# Designing a minibinder against a DUF6678 family protein

The target was a DUF6678 family protein from the Rhizobium/Agrobacterium group, possibly a single domain of it.

Target sequence: MFYIGGINDDLRTEIHNALTERGLTSHMNDTKWYKLCTAIYEEMPFPPSYWHKDVLDDAEEPEDPQSVGSSYGDWARTPEASLGLHIEWLKVDPRYAHHRGQLIPPRIEDCSAQFRDILIRLNIPFTEEEHLFVIHGHSVGVELPRHVKTPA

Starting binder sequence: MKTKEEIVEEIIKLLKKLIEKNKKLLEPYFSDEQLKEIVKKAEEQFKKFSKKQLNKILYFLLYIEEENKKDGELSKSHLKFFVFMLKEILNN

A model of the two together, with the target as the first chain:
């Protein structure tokens, strides 16, 4: 069994119990998270910013896409990696605004195509909503639509 | 267990260590003056982050440190992301 995110046995049991109680179906496992993190390091020019909801969170946290905090990559591949069994869903923005000063508009580097190719290659189900990729570690139901773009 | 202040303190200590250890690799990207500014700005910026964001940064730095414990230099991919983080700090 691959251990990720500093999750001890008690916490892992609590997560599994919550998944069962809520009737959630798993679409990611620790191996897929590890492979995704590996691909990000090797193939992406920057660590994509993201925010997430954990299985055990009581309520969805306020969205905080702050580029400084949310774009500091932790797509780490160590046993202490932050992405694993505890992740209910992950929202990823594969764009980065290159800040050039307060009076100059940022330059946008959009790596959506690279990120999409990684997800498809790893057989990771996802949806796209304009600029955001949504990856469900777990979700309600037995099937998750794959590679679906939301109409504008 | 740990307070935000304790996490930030650990992050800054580790950041300083990693900058010094990889100074030769960082020279094409940052002057000595810029590296000192990065450490100062990091402490100011990270105080404003949530514990969740701080843990992400800490896990990343610990990952970089594990690579540095090997004989040899950081890989191109690890250096790339470390440089990206340092640029982010400097520019904000």
């Amino acid at each position: 069994m691959f251990y990720i995110g500093g999750i001890n046995d008690d916490l892992r049991t609590e997560i599994h119990n919550a998944l069962t109680e809520r009737g959630l179906t798993s679409h990611m496992n620790d191996t897929k998270w590890y492979k995704l993190c590996t691909a990000i390091y090797e193939e992406m020019p920057f660590p994509p910013s993201y925010w997430h909801k954990d299985v055990l969170d009581d309520a969805e946290e306020p969205e905080d896409p702050q580029s400084v905090g949310s774009s500091y990559g932790d797509w780490a591949r160590t046993p202490e990696a932050s992405l694993g069994l505890h992740i209910e869903w992950l929202k990823v923005d594969p764009r980065y605004a290159h800040h050039r000063g307060q009076l100059i508009p940022p330059r946008i580097e959009d790596c959506s195509a690279q990120f999409r190719d990684i997800l498809i290659r790893l057989n990771i189900p996802f949806t796209e909503e304009e600029h955001l990729f949504v990856i469900h570690g777990h979700s309600v139901g037995v099937e998750l639509p794959r590679h679906v773009k939301t109409p504008a | 267990m740990k307070t935000k202040e304790e996490i930030v303190e650990e992050i800054i200590k580790l950041l300083k260590k990693l900058i010094e250890k990889n100074k030769k690799l960082l020279e094409p990207y940052f002057s000595d003056e810029q590296l000192k500014e990065i450490v100062k700005k990091a402490e100011e910026q990270f105080k404003k982050f949530s514990k969740k964001q701080l843990n992400k940064i800490l896990y990343f730095l610990l990952y970089i440190e594990e690579e540095n414990k090997k004989d040899g230099e950081l890989s191109k991919s690890h250096l790339k992301f470390f440089v990206f983080m340092l640029k982010e700090i400097l520019n904000n």

All structures and all changes in binding described here were predicted by computation, and none was checked by experiment.

## 1. Phe60→Trp

Phe60, in helix 3 of the binder, lay against target Tyr41, Gly73 and Asp74. Replacing it with tryptophan left predicted binding about the same, so the starting design remained the running best. The indole hydrogen-bonded to Tyr41 and still touched Gly73. Binder Lys56 gained a salt bridge to target Asp74 but lost its hold on Tyr50, and binder Gln45 lost a hydrogen bond to target Tyr72. Gains and losses may have cancelled.

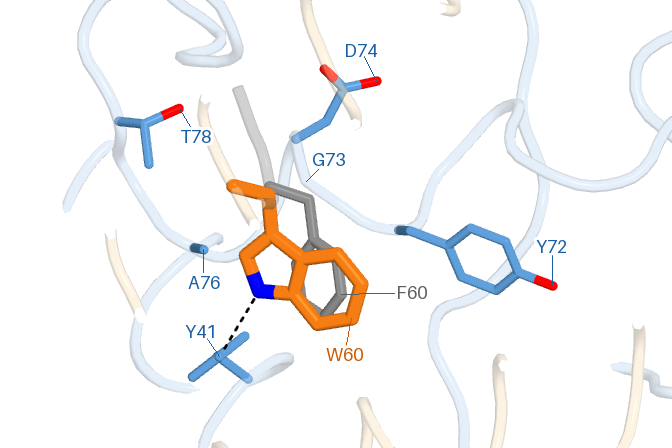
Phe60→Trp near target Tyr41, Gly73 and Asp74, with the old side chain in gray, the new one in orange and target residues in blue. Each close-up shows one of several predicted models, with close polar atoms joined by dashes; the text follows the consensus of the predictions, so the two can differ.

## 2. Lys56→Arg

Binder Lys56, also in helix 3, hydrogen-bonded to the backbone of target Tyr50 and rested against Tyr50 and Asp74. With arginine there, the modelled interaction got stronger, and this variant became the running best. The partners were unchanged, so the contacts alone do not explain the gain. Arginine keeps the positive charge, and its broad guanidinium group may better suit a site offering backbone carbonyls and a nearby carboxylate.

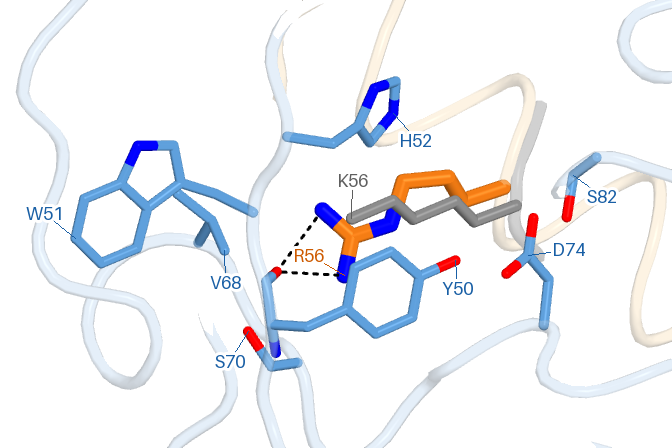
Lys56→Arg beside target Tyr50, His52 and Asp74.

## 3. Phe81→Glu

In binder helix 4, Phe81 sat against a largely hydrophobic patch formed by target Ile40, Tyr41, Met44, Phe46 and Pro47. Glutamate was predicted to weaken binding severely and was discarded. The model gave no reliable placement for it. A likely explanation is the cost of stripping water from a carboxylate and setting it among nonpolar side chains and backbone carbonyls.

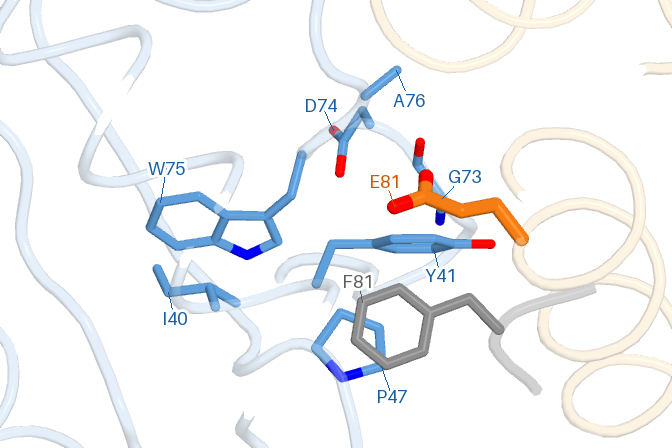
Phe81→Glu near target Ile40, Tyr41 and Pro47.

## 4. Lys52→Asn

Binder Lys52, in helix 3, touched target His52 and hydrogen-bonded to its backbone. The asparagine variant was computed to be roughly neutral and was not retained. The shorter side chain only grazed target Met1, Phe2 and Val68. Since giving up His52 cost so little, that contact probably contributed little.

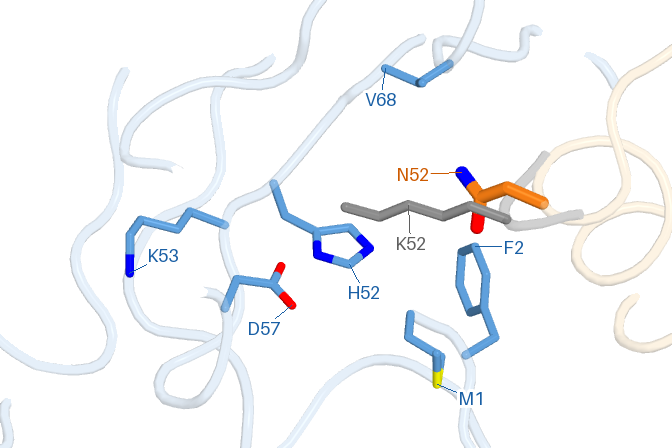
Lys52→Asn with target Met1, Phe2, His52 and Val68.

## 5. Tyr63→Met

Tyr63, in binder helix 3, leaned on target Tyr41 and Ala76. Methionine performed about as well in silico, and the running best kept its tyrosine. The flexible side chain reached both partners, while binder His78 gained a hydrogen bond to target Arg77. An aromatic ring was apparently not essential for covering this surface.

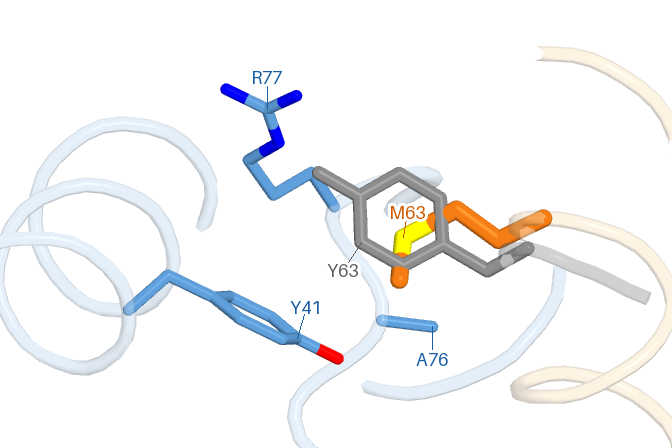
Tyr63→Met beside target Tyr41, Ala76 and Arg77.

## 6. Phe81→His

Histidine was tried in place of binder Phe81, the ring covering the target patch from Ile40 to Pro47. The modelled interaction hardly changed, and the mutation was not carried forward. His81 touched only Tyr41 and Pro47, but it hydrogen-bonded to the Tyr41 backbone. Binder His78 also gained a bond to Tyr41, while binder Lys52 and Arg56 lost their bonds to the target backbone. A neutral hydrogen-bond donor could apparently make up for some lost hydrophobic contact at position 81.

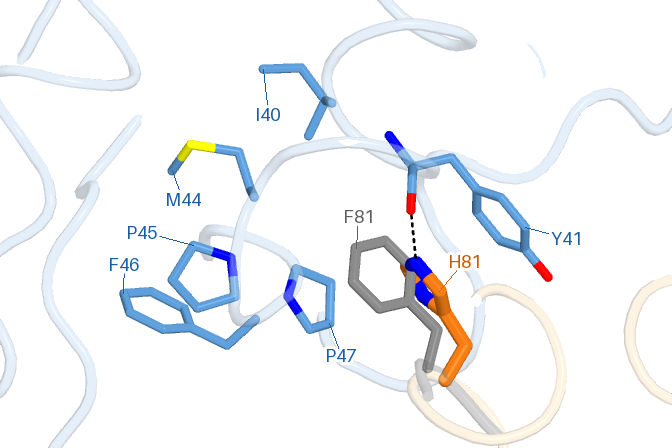
Phe81→His with target Ile40, Tyr41, Phe46 and Pro47.

## 7. Asn55→Glu and Phe81→Trp

Binder Asn55, in helix 3, touched target Phe2 and Ile4, and Phe81 occupied the hydrophobic patch beside target Tyr41. Mutated together to glutamate and tryptophan, they underperformed the running best in silico, and both changes were dropped.

Glu55 merely brushed Ile4. Trp81 covered most of the old patch, reached target Trp75 and hydrogen-bonded to the Met44 backbone. Elsewhere, binder His78 gained a bond to Tyr41, but binder Gln45 lost its bond to target Tyr72 and binder Lys52 left target His52. The added charge or the bulkier ring could have been responsible, as neither was tested alone.

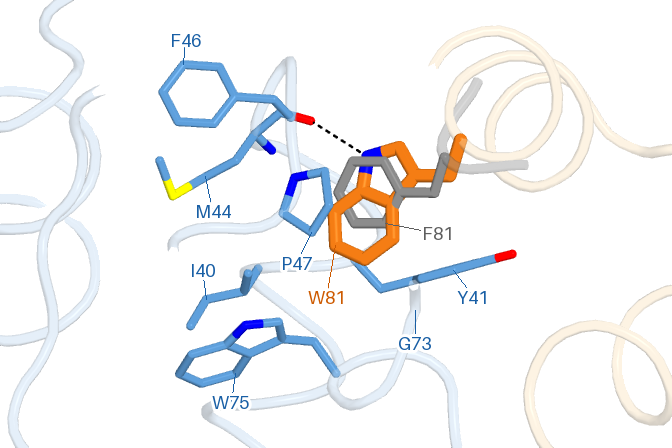
Phe81→Trp among target Tyr41, Met44, Phe46, Pro47 and Trp75.

## 8. Phe84→Gln

Binder Phe84, in helix 4, nestled against target Phe46, Pro47 and Tyr96. Glutamine was computed to be strongly unfavorable and was rejected. It kept those neighbors and added a hydrogen bond to Tyr96, although binder Ile89 lost contact with target Tyr72. This cluster of rings probably needs a broad nonpolar face, which a slim polar amide cannot supply.

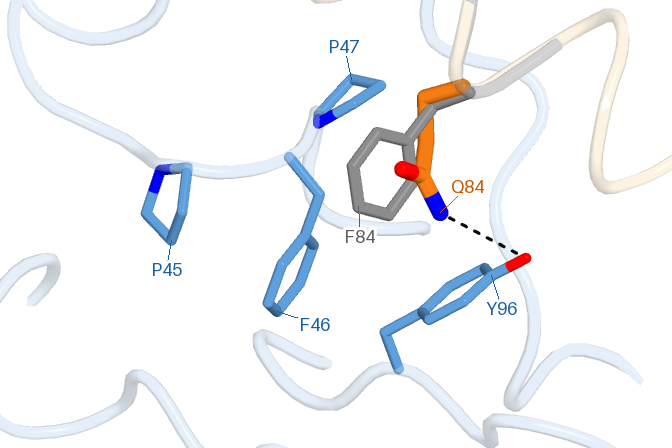
Phe84→Gln against target Phe46, Pro47 and Tyr96.

## 9. Asn92→Asp

Asn92, at the binder's C-terminus, made only glancing contact with target Tyr72. Aspartate brought no clear change in predicted binding, and the running best stood. The new residue had no persistent partner on the target, consistent with a tail that lies mostly outside the interface.

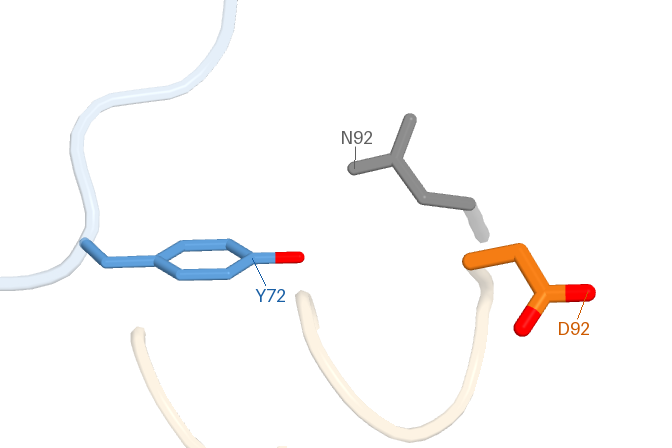
Asn92→Asp near target Tyr72.

## 10. Met85→Phe

Met85, in binder helix 4, rested on target Tyr72. Phenylalanine was predicted to strengthen binding, and it joined Arg56 in the running best. Its partner was still Tyr72. A rigid ring probably offers the tyrosine a broader surface than methionine does and gives up less flexibility on contact.

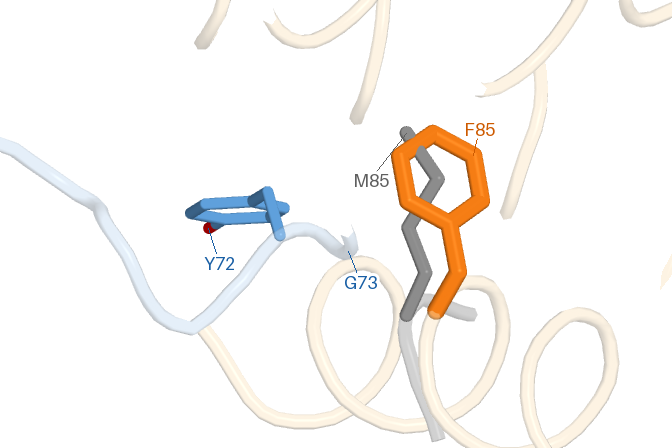
Met85→Phe beside target Tyr72 and Gly73.

## 11. Tyr63→Phe

In the updated running best, binder Tyr63 touched target Tyr41, Ala76, Arg77 and Thr78. Removing its hydroxyl by mutation to phenylalanine made the modelled interaction much weaker, so tyrosine stayed. Phe63 kept all the same neighbors, leaving the loss unexplained by the contacts. A simple need for the hydroxyl is doubtful, because methionine also lacks one and had been tolerated, albeit before Met85→Phe.

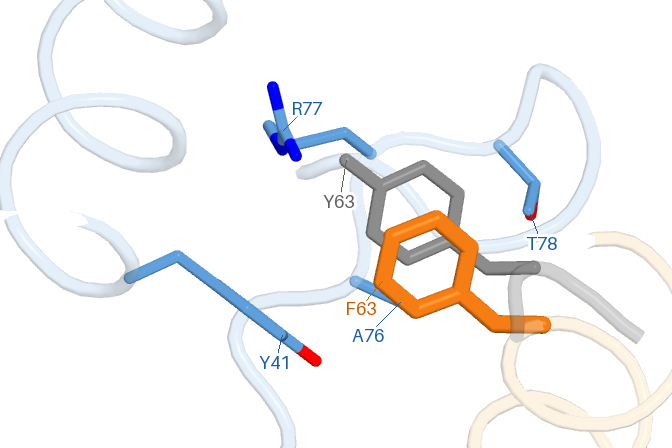
Tyr63→Phe with target Tyr41, Ala76, Arg77 and Thr78.

## 12. Tyr63→Phe and His78→Asp

This variant paired phenylalanine at binder position 63 with aspartate at position 78, in helix 4. Tyr63 had spanned target Tyr41 and Ala76 to Thr78, and His78 had lain against Tyr41. The pair was computed to be unfavorable and was set aside.

Phe63 retained only Tyr41 and Thr78, while Asp78 hydrogen-bonded to Tyr41. Nearby contacts shifted too: binder Lys52 formed a salt bridge with target Asp54, and binder Arg56 lost its bond to the target Tyr50 backbone. The penalty was smaller than for Tyr63→Phe alone, perhaps because the interface had rearranged.

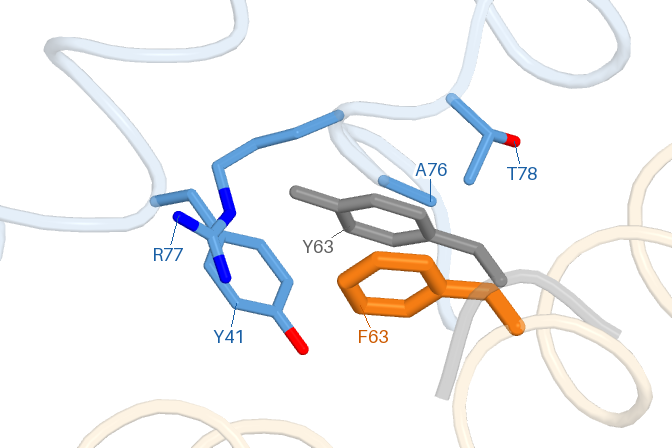
Tyr63→Phe in the double variant, near target Tyr41, Ala76, Arg77 and Thr78.

## 13. His78→Asp

Binder His78, which lay against target Tyr41, was next changed to aspartate on its own. The variant underperformed by a wide margin in silico and was not kept. Asp78 traded ring contact for a hydrogen bond to Tyr41. Binder Arg56 switched its bond from target Tyr50 to His52, and binder Phe81 lost target Phe46.

Losing the ring and adding negative charge near an acidic stretch of the target may both have hurt. Each single mutation did more predicted harm than the pair in variant 12, so their effects were not additive.

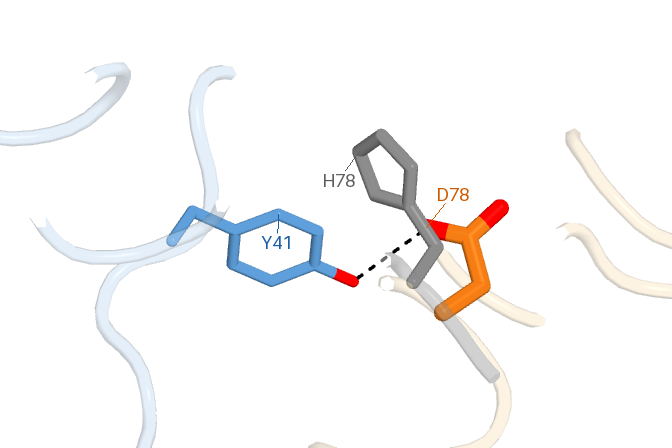
His78→Asp beside target Tyr41.

## 14. Glu88→Asn

Glu88, in binder helix 4, touched target Tyr72 and Tyr96 and hydrogen-bonded to the latter. Asparagine was predicted to weaken binding, and glutamate was retained. The same local contacts persisted, and only the distant contact between binder Lys52 and target His52 disappeared. The cause is unclear, although a longer, charged side chain may accept the hydrogen bond more effectively.

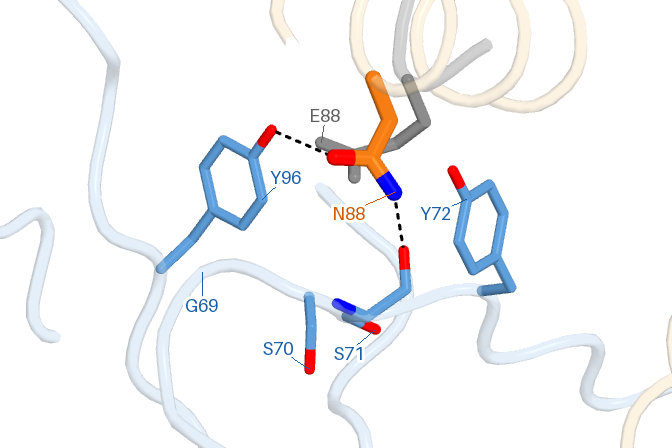
Glu88→Asn near target Ser71, Tyr72 and Tyr96.

## 15. Phe81→Asn and Phe84→Tyr

Two residues a turn apart in binder helix 4 were mutated together, to asparagine and tyrosine. Phe81 had covered target Ile40, Tyr41, Met44, Phe46 and Pro47, and Phe84 had met Phe46, Pro47 and Tyr96. The variant outperformed the running best in silico and replaced it, carrying both mutations forward.

Asn81 touched only Tyr41 and hydrogen-bonded to its backbone, as histidine had done, while Tyr84 preserved the ring contacts. In helix 3, binder Lys52 exchanged target His52 for a salt bridge to Asp54, Gln53 engaged target Gln66 and Ser67, and Arg56 left target Tyr50. A small neutral donor beside a retained aromatic ring may have let the binder settle differently, but neither mutation can be credited alone.

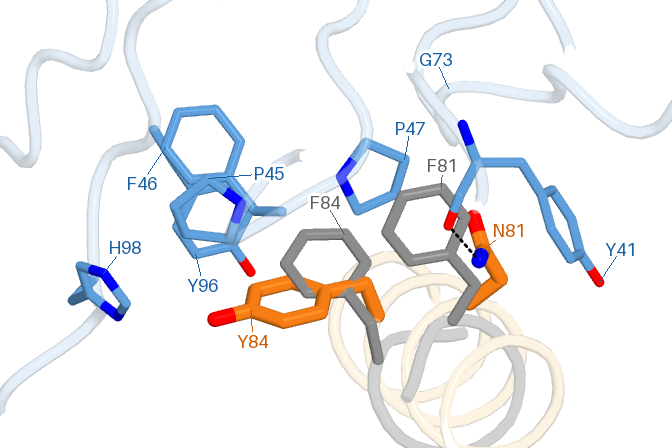
Phe81→Asn and Phe84→Tyr with target Tyr41, Phe46, Pro47 and Tyr96.

## 16. Arg56→Phe

Binder Arg56 now hydrogen-bonded to target His52 and the backbone of Gly69. The modelled interaction got weaker with phenylalanine, so arginine remained. The ring lay against target Gly73, Asp74 and Ala81, and binder Tyr59 and Phe60 picked up contacts, but binder Gln53 lost its bond to target Gln66. The added nonpolar contact probably could not replace arginine's charge and hydrogen bonds.

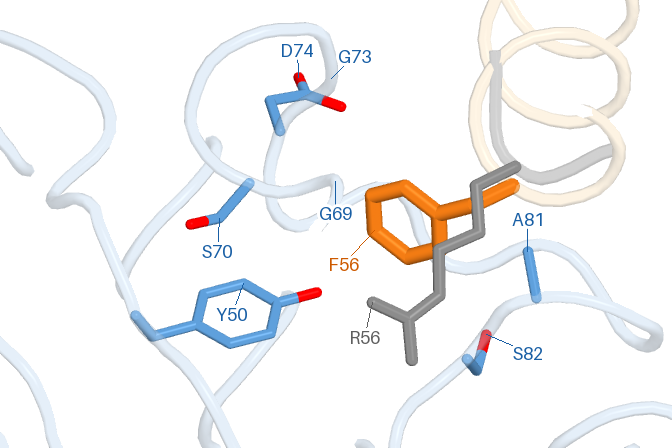
Arg56→Phe near target Gly69, Gly73, Asp74 and Ala81.

## 17. Ser77→Ile

Ser77, in binder helix 4, touched target Tyr41 and Glu42. Isoleucine was computed to be neither clearly favorable nor unfavorable and was not adopted. It met the same residues, suggesting a partly exposed position where extra hydrophobic bulk adds little.

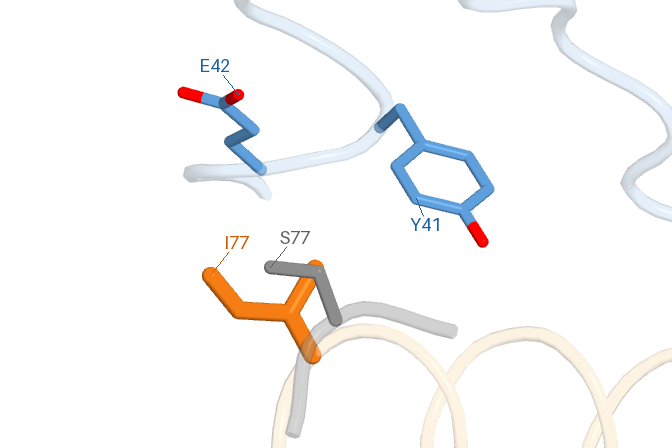
Ser77→Ile beside target Tyr41 and Glu42.

## 18. Phe49→Asn

Phe49, in the binder loop between helices 2 and 3, lay against target Tyr72. Asparagine was predicted to weaken binding, leaving the running best unchanged. The small amide scarcely reached Tyr72, which probably opened a gap in the nonpolar cover around that ring.

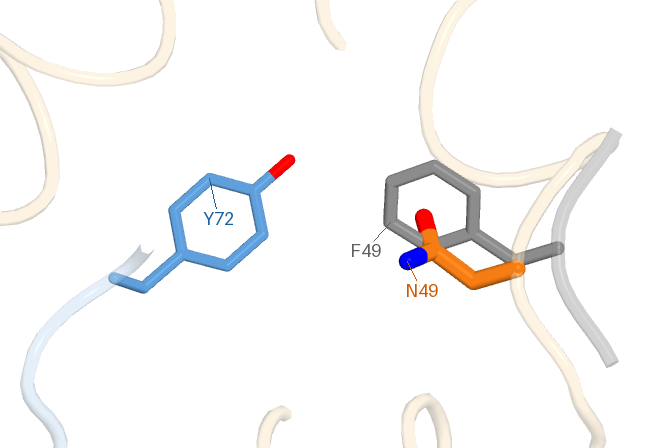
Phe49→Asn near target Tyr72.

## What the target wants from a binder

The best design overall was variant 15, which carried Lys56→Arg, Phe81→Asn, Phe84→Tyr and Met85→Phe. It far outperformed the starting design in silico, and its interface was predicted with confidence.

Final binder sequence: MKTKEEIVEEIIKLLKKLIEKNKKLLEPYFSDEQLKEIVKKAEEQFKKFSKKQLNRILYFLLYIEEENKKDGELSKSHLKNFVYFLKEILNN

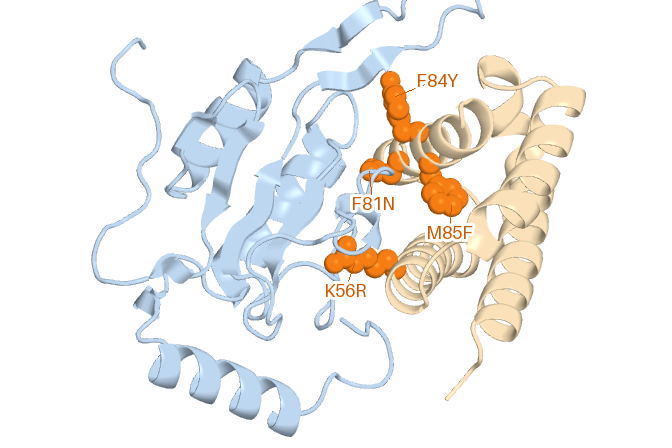
The final complex, with the target in pale blue, the binder in pale orange and side chains that differ from the start as orange spheres.

The predictions favored nonpolar cover for the target's exposed rings. Target Tyr72 was surrounded by binder Phe46, Phe49, Phe85, Glu88 and Ile89, with phenylalanine preferred at both 49 and 85. The cluster of target Phe46, Pro47 and Tyr96 called for an aromatic residue at binder position 84.

Around target Tyr41, the favored arrangement was mixed. Binder Phe60, Tyr63 and His78 lay against it, while Lys80 and Asn81 hydrogen-bonded to its backbone. Position 81 accepted a neutral donor in place of phenylalanine, although asparagine was tested only alongside Tyr84. The polar surface near target His52, Gly69 and Asp74 favored arginine at binder position 56, whereas positions 52, 77 and 92 were indifferent to the mutations tried.

The predictions argued against acidic residues at binder positions 78 and 81, amides in place of the rings at 49 and 84, asparagine at 88, and phenylalanine at 56 or 63. A new hydrogen bond was no guarantee of stronger predicted binding, especially when it came at the cost of a ring that covered one of the target's own.